Q: How does a small protein grip a site where greasy side chains lie among charged and polar ones that water already satisfies? The target is RsgA, a Bacillota GTPase involved in building the small ribosomal subunit, and its partner is a 63-residue minibinder.

Target: MMEGIVVKAYGGFYYVLAGETEWECSLRGRFRHEKQQVLVGDRVELTPRHGRAGVVEKVLPRTNALVRPPVANVDQAVMVFALREPEPNPGLVDRFLIAASVNHIEPILCFNKSDLDGDTQLEFVARYGQLFRVLVTSAKTGDGLNELLQALQNRVSVFAGPSGVGKSTLLNALIPGLRLKTGTISDKTKRGKHTTRHVELISLPAGGLVVDTPGFSSLDLPDMKLEDLAGHFPEIAQLQGECYFTGCLHDQEPGCAVKKAVDSGAIQQSRYLQYLEFLNDLKERRRY

Starting binder: MRAEDRPSWLASRWRGRRYHFLLQRGRVLEVLRSEVPLSPEERRRVVREINEILERLVRRYSR

The two are predicted to dock like this:
């Protein structure tokens, strides 16, 4: 019995990568009886049969599962933003960061630019680099691509970010000869009901797996309880329990440790103002 | 291991030359590659100078 990762599902079979070998597996009838859904990304135990055939015996516990695309055990989300005029809106970046956090997926901020001169990239490193991993790439020149490949090794990664930031171009540059599903990365997939695709994990030559469908396509802040928002801002979350009032929302309350940290510069004011904007958005939703 | 503790990199043109820097926690730790070979003293100076800019930018965004 061996362990592997489900990389695609097709025709009633589940294709499991174990080592360098892909096994065509069936599920035991108990999975249907117990209504246990097997997702791409699931880690499974399988029993080999003849040739490359196998049987999935057990689905191992998940660390996470995305709904869209439906994939389990995504280790990280590569959030791609373009460093062009106009520069990325920090509120947009922050929405993607919260989406990753809500899904229990580690973010990597990848700022993709057409050249490497100027101070714009340093501003984003200064804004986010103390809290998050930041990469700067150029699909045009190839700068930073080897470092991105290193970050993808031994990981299951999803690409995310706004349309038109070069996600597909960047991915194609990372894997020479990959041209299979250009539209699946660029969010250009038509919503035709008869063209629903199964999610697939694509193997990288140097190691690692990439989800072939972009994640986190919504520009809207995920719905959540007001008291949960702070947990998705790491610099705010670390002050949990330090405010004078239990249940402080870090807004107008006196004795707020978060506001004190903003006043001292330990929390960037721009991030706190974004927290307040999101908090207000959530408050407005609840009134309905 | 926390995400901010993982190394990353910055590919940047600095004073007309292209560099690849090793980053951690928003600071440059070293020059990984440079367009022009650098002495050890030059490497330390470049690292110091770019970190001074990053520190200024962090302060600007905190105020």
């Amino acid at each position: 019995m061996m362990e592997g990762i489900v990389v695609k599902a097709y025709g009633g079979f589940y294709y499991v990568l174990a080592g360098e070998t892909e096994w065509e597996c069936s599920l035991r009838g108990r999975f249907r009886h117990e209504k246990q859904q097997v997702l791409v990304g699931d880690r499974v135990e399988l029993t080999p049969r003849h040739g490359r055939a196998g049987v999935v015996e057990k689905v191992l516990p998940r660390t996470n599962a995305l709904v869209r695309p439906p994939v389990a055990n995504v280790d990280q989300a590569v959030m791609v933003f373009a460093l062009r005029e106009p520069e990325p809106n920090p509120g947009l970046v922050d929405r993607f960061l919260i989406a990753a956090s809500v899904n229990h997926i580690e973010p990597i901020l990848c700022f993709n630019k057409s050249d490497l001169d100027g101070d714009t990239q340093l501003e984003f490193v200064a804004r986010y680099g103390q809290l998050f991993r930041v990469l700067v790439t150029s699909a045009k020149t190839g700068d930073g691509l080897n470092e991105l490949l290193q970050a993808l090794q031994n990981r299951v990664s999803v690409f995310a970010g706004p349309s038109g930031v070069g996600k597909s171009t960047l991915l194609n540059a990372l894997i020479p000869g990959l041209r299979l599903k250009t539209g699946t990365i660029s969010d250009k997939t038509k919503r035709g009901k008869h063209t629903t695709r199964h999610v697939e994990l694509i193997s990288l030559p140097a190691g690692g797996l990439v989800v072939d469908t972009p994640g986190f396509s919504s520009l809207d802040l995920p719905d959540m309880k007001l008291e949960d928002l702070a947990g998705h801002f790491p610099e705010i979350a670390q002050l949990q329990g330090e405010c004078y009032f239990t249940g402080c929302l870090h807004d107008q309350e006196p004795g707020c440790a978060v506001k004190k940290a903003v006043d001292s510069g330990a929390i960037q004011q721009s991030r706190y103002l974004q927290y307040l904007e999101f908090l207000n958005d959530l408050k407005e939703r609840r009134r309905y | 291991m926390r995400a901010e503790d993982r190394p990353s990199w910055l590919a940047s043109r600095w004073r007309g030359r292209r560099y690849h820097f090793l980053l951690q926690r928003g600071r440059v730790l070293e020059v990984l590659r440079s367009e022009v070979p650098l002495s050890p003293e030059e490497r330390r100076r470049v690292v110091r100078e770019i970190n001074e800019i990053l520190e200024r930018l962090v302060r600007r965004y905190s105020r």

A: It has to cover the nonpolar surface while replacing the hydrogen bonds of the water it displaces. Every structure and effect on binding here is computed rather than measured.

Q: The start is our working design, and it has no reliable pose to read contacts from. Would L10E+L57S, in its first strand and its helix, bind more weakly or more strongly?

A: More weakly, the prediction says. The pose stays uncertain, though losing two leucines may remove useful nonpolar surface.

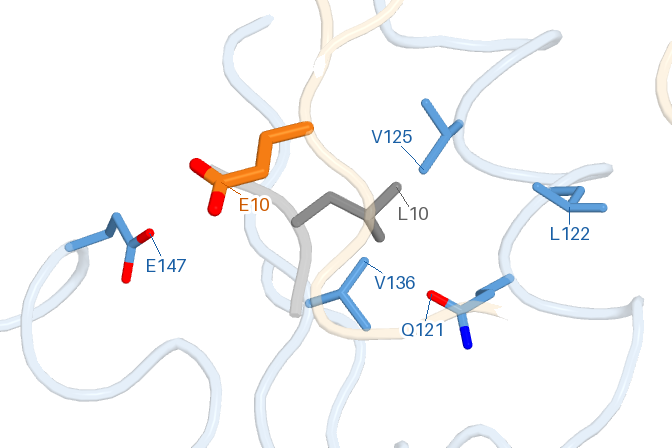
L10E near target Q121, V125 and V136, with the old side chain gray, the new one orange and target residues blue. Only one of the repeated predictions is pictured each time, with dashes for its possible hydrogen bonds; the text counts only contacts that most of the models share.

Q: Does L10E+A11G, both in the first strand, make a weaker or stronger partner?

A: A weaker one, as modelled, again with no dependable pose. Glutamate adds charge and glycine may loosen the strand, but their effects can't be separated.

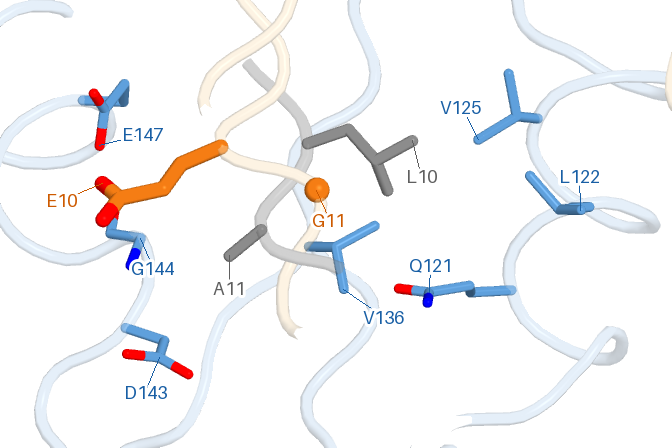
L10E+A11G with target Q121, V136 and D143.

Q: Is binding better with L54D+Y61W in the helix?

A: No, it is predicted to be worse. No contacts can be trusted, although aspartate generally suits a helix less than leucine does.

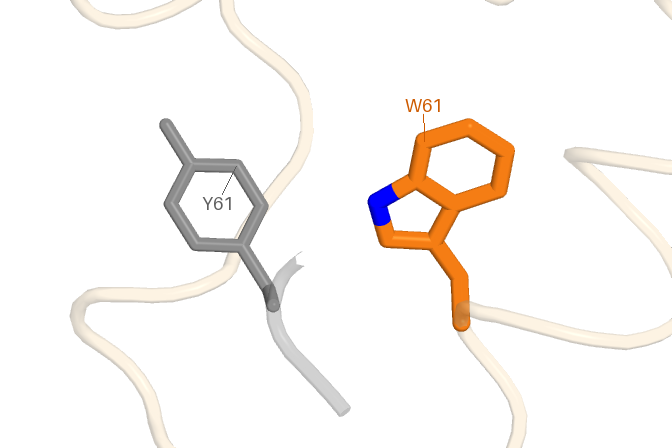
Y61W, with the old binder laid onto the new pose and no target residue close enough to draw.

Q: Would S8H+L57W, in the first strand and helix, leave binding unaffected?

A: No, computed binding drops. Both side chains grow, but without a settled pose the cause is unclear.

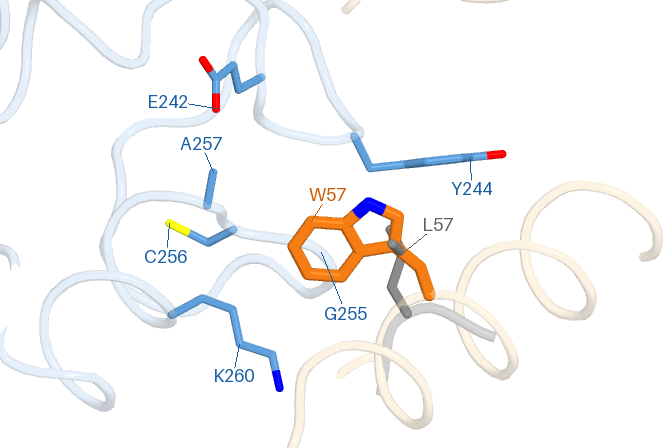
L57W near target E242, Y244 and K260, with the old binder laid onto the new pose.

Q: What is R13E+V58I, a charge reversal in the strand and an extra carbon in the helix, likely to do?

A: Diminish binding, by prediction. No reliable contacts explain why.

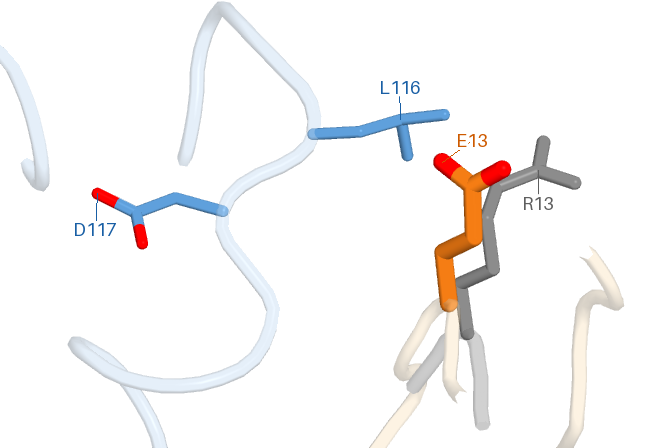
R13E beside target L116 and D117.

Q: How does L10I+R25Y, in the first strand and a loop, alter recognition?

A: Modelled recognition worsens. The binder's placement remains uncertain, so the reason does too.

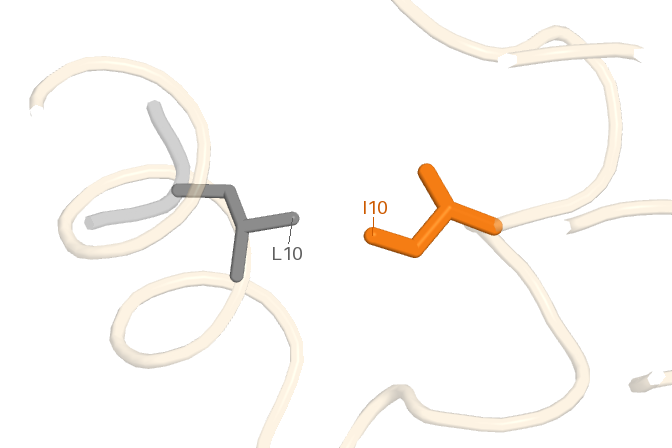
L10I, with the old binder laid onto the new pose and no target residue within drawing range.

Q: Would S8P+A11L, both in the first strand, bind more weakly or more strongly?

A: Weaker binding is expected. The pose is unresolved, but proline lacks a backbone NH and may disturb strand pairing.

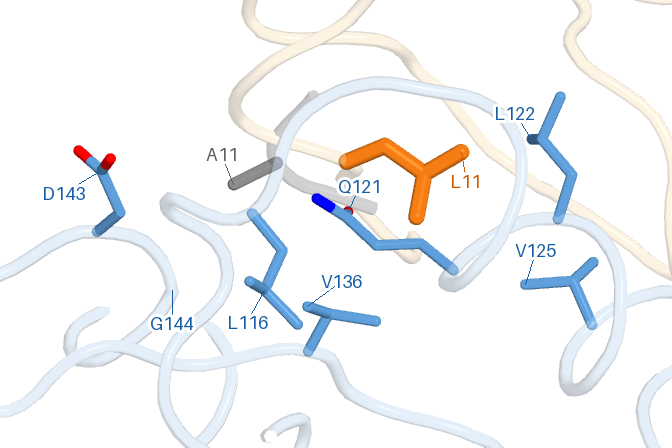
A11L with target Q121, V136 and D143.

Q: Does V58L+Y61R, late in the helix, make a weaker or stronger partner?

A: Weaker, it appears from the prediction, which offers no firm contacts to explain it.

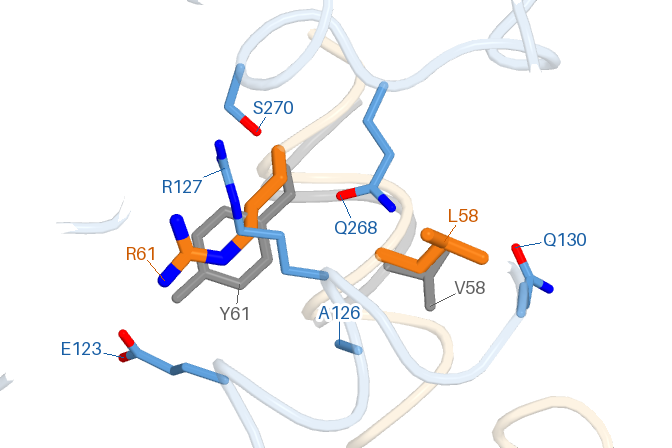
V58L+Y61R with target E123, A126, R127 and Q268.

Q: Does the binder do better with R13P+Y61L, in the first strand and helix?

A: Yes, predicted binding improves, and this becomes the working design. It has a credible pose: binder L61 rests against target A126, R127 and Q268 and makes a backbone hydrogen bond with Q269. Binder P13 only grazes target K113, D117 and Q121. Leucine may fit that patch better than tyrosine, and proline may stiffen the chain, but neither can be credited alone.

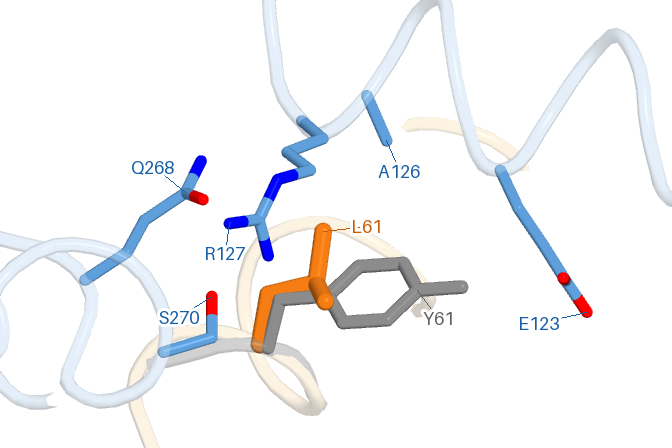
Y61L with target A126, R127, Q268 and S270.

Q: Binder L23, in the second strand, lies against target V125, while I53 in the binder's helix brushes target L122. Would L23V+I53F leave binding unaffected?

A: No, predicted binding drops and the pose becomes unreliable. Valine may fall short of the target, or phenylalanine may crowd the binder's fold.

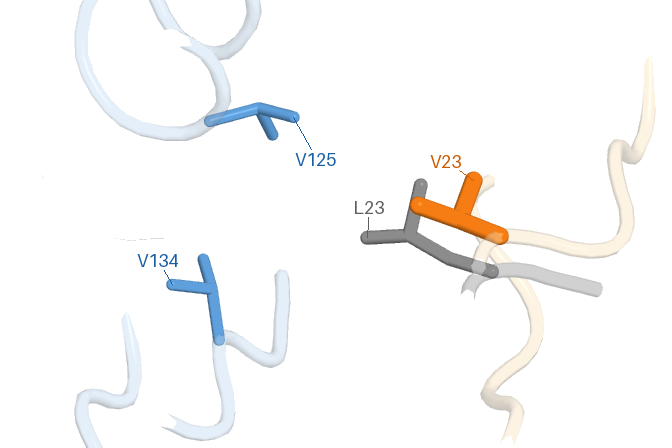
L23V with target V125 and V134.

Q: The binder's loop residue R25 skims target G129 and Q130, and its helical E55 has no lasting target contact. What is R25N+E55R likely to do?

A: Diminish predicted binding sharply, leaving no trustworthy pose. Such faint original contacts don't explain so large a loss.

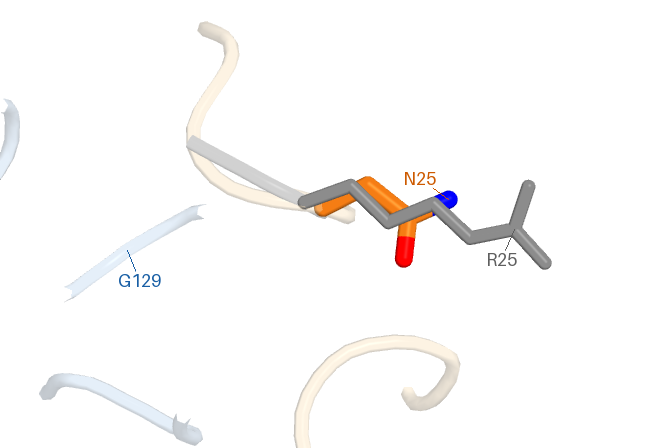
R25N near target G129, with the variant laid onto the earlier design's pose.

Q: Binder L10 touches target Q121 and V136, and binder G26, in a loop, shares a backbone hydrogen bond with target G129. How does L10A+G26Y alter recognition?

A: It worsens greatly in the model, and no clear pose remains. Alanine covers less surface, and tyrosine may resist a turn that glycine allows.

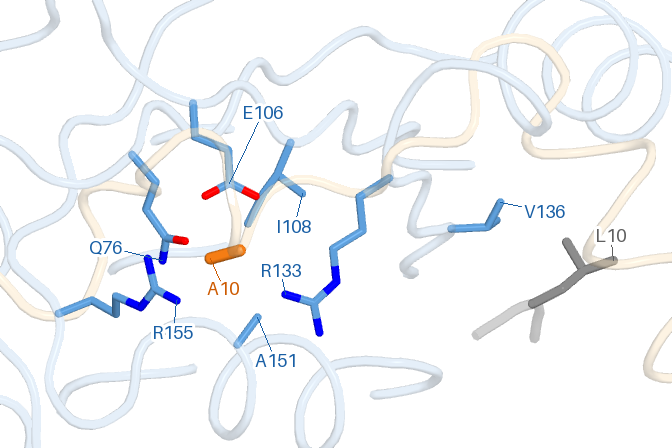
L10A with target E106, R133 and V136, the variant laid onto the earlier design's pose.

Q: Binder W9, in the first strand, lies against target L135 and E147 and bonds to V136 backbone to backbone. Would W9Y bind more weakly or more strongly?

A: Far more strongly, by prediction, so it is carried forward. Y9 keeps those contacts and adds a backbone hydrogen bond with target V134. Binder A11 gains one with target V136, although binder L23 leaves target V125. The smaller ring probably lets the two proteins' strands pair more fully.

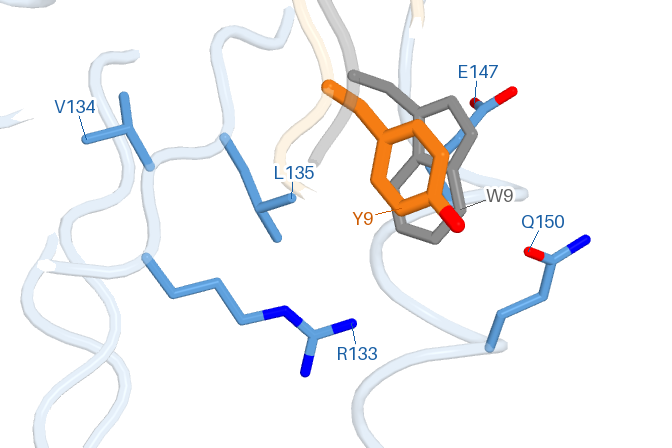
W9Y with target V134, L135 and E147.

Q: Binder A3, in the opening loop, touches target E106, and A11 meets target D143 as well as V136. Does A3L+A11I make a weaker or stronger partner?

A: A far weaker one, as computed. L3 moves to target L131 and F132, while I11 contacts target V136 and D143 and trades its backbone bond with V136 for one to Q121. Binder R6 gains hydrogen bonds to target Q76 and A151, but binder S12 loses target Q121. Disturbed strand pairing may outweigh the additions.

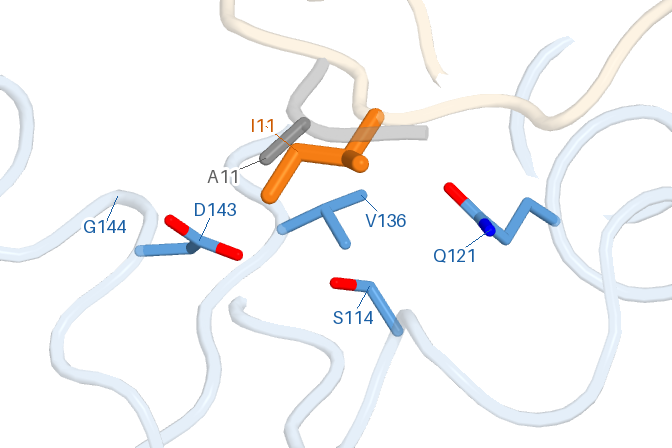
A11I with target Q121, V136 and D143.

Q: The binder's loop residue E4 grazes target Q130 and L131, and its strand residue S12 touches and hydrogen-bonds to target Q121. Is binding better with E4A+S12M?

A: Yes, it is predicted to be, and both mutations join the working design. A4 settles on target L131, and M12 spans target Q121 and L122. Binder L54 gains target A126, while binder A3 and I50 lose target E106 and L122, respectively. Covering leucines plausibly repays the lost hydrogen bond, though this round isolates neither mutation.

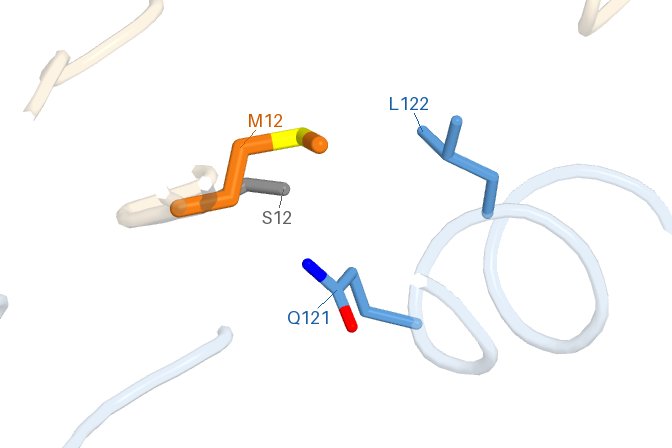
S12M with target Q121 and L122.

Q: Binder A3 now just brushes target E106, L131 and R133. Binder L61 sits on target A126, R127 and Q268, with backbone bonds to Q269 and S270. Would A3M+L61R leave binding unaffected?

A: No, modelled binding drops, and the pose changes. R61 forms salt bridges with target E87 and E123 and touches P90. M3 contacts target L131, P234 and E235, its backbone bonding to Q130 and Q238. These contacts apparently fail to make up for the earlier fit.

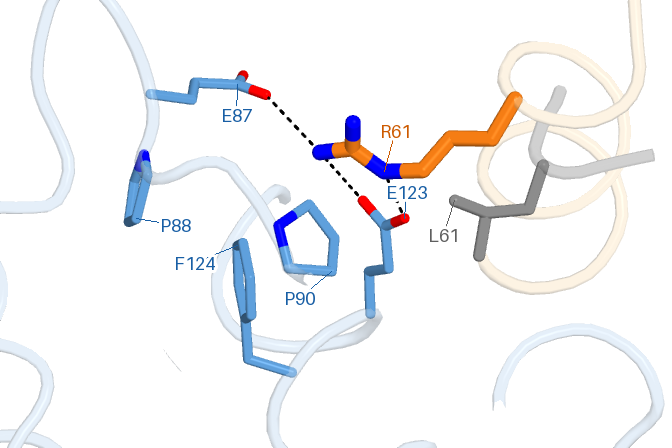
L61R near target E87, P90 and E123, with the old binder laid onto the new pose.

Q: Binder A4 rests on target L131. What is A4S likely to do?

A: Likely nothing: predicted binding is about the same, and alanine stays. S4 touches target L131 and F132 and hydrogen-bonds to the Q130 backbone, perhaps just repaying the cost of taking its hydroxyl out of water.

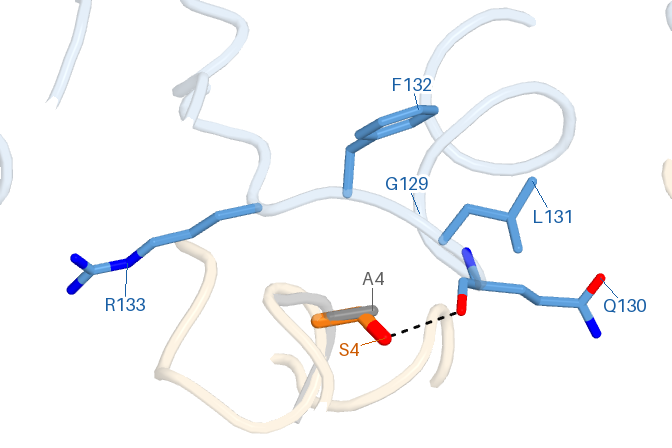
A4S with target Q130, L131 and F132.

Q: Which design ranks highest overall?

A: The one carrying E4A+W9Y+S12M+R13P+Y61L, with a confidently modelled interface and far better predicted binding than the start.

Its sequence: MRAADRPSYLAMPWRGRRYHFLLQRGRVLEVLRSEVPLSPEERRRVVREINEILERLVRRLSR

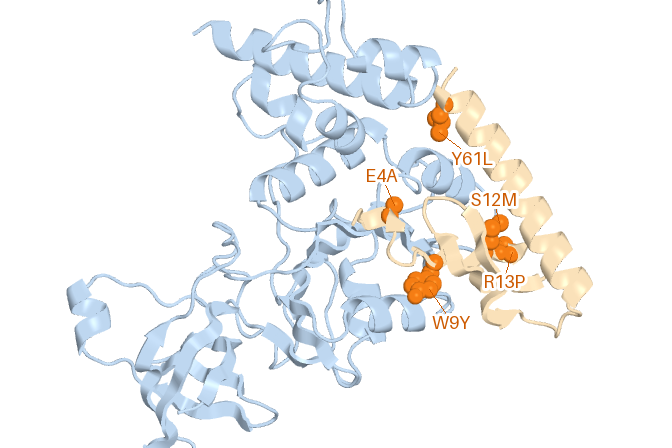
The whole final complex, with the target pale blue, the binder pale orange and side chains that differ from the start as orange spheres.

Q: What does this target want from a binder?

A: The predictions favor a binder strand paired with the backbone of target V134 and V136. Tyrosine over tryptophan at binder position 9 is the clearest preference. Around it, they favor a small A11 and nonpolar L10, M12 and P13, which together cover target V136, Q121, L122 and L116.

On the binder's helix, aliphatic L54, L57, V58 and L61 cover the target helix from L122 to R127. At the edges, binder R6, R18 and R33 form salt bridges with target E106, D143 and E147, respectively, though no round varies them. Binder G26 supplies a backbone bond, and position 4 accepts alanine or serine.

The predictions disfavor bulk at binder position 11, arginine at 61, and replacing L10, G26 or the helix leucines, with the caution that each of these warnings rests on paired mutations.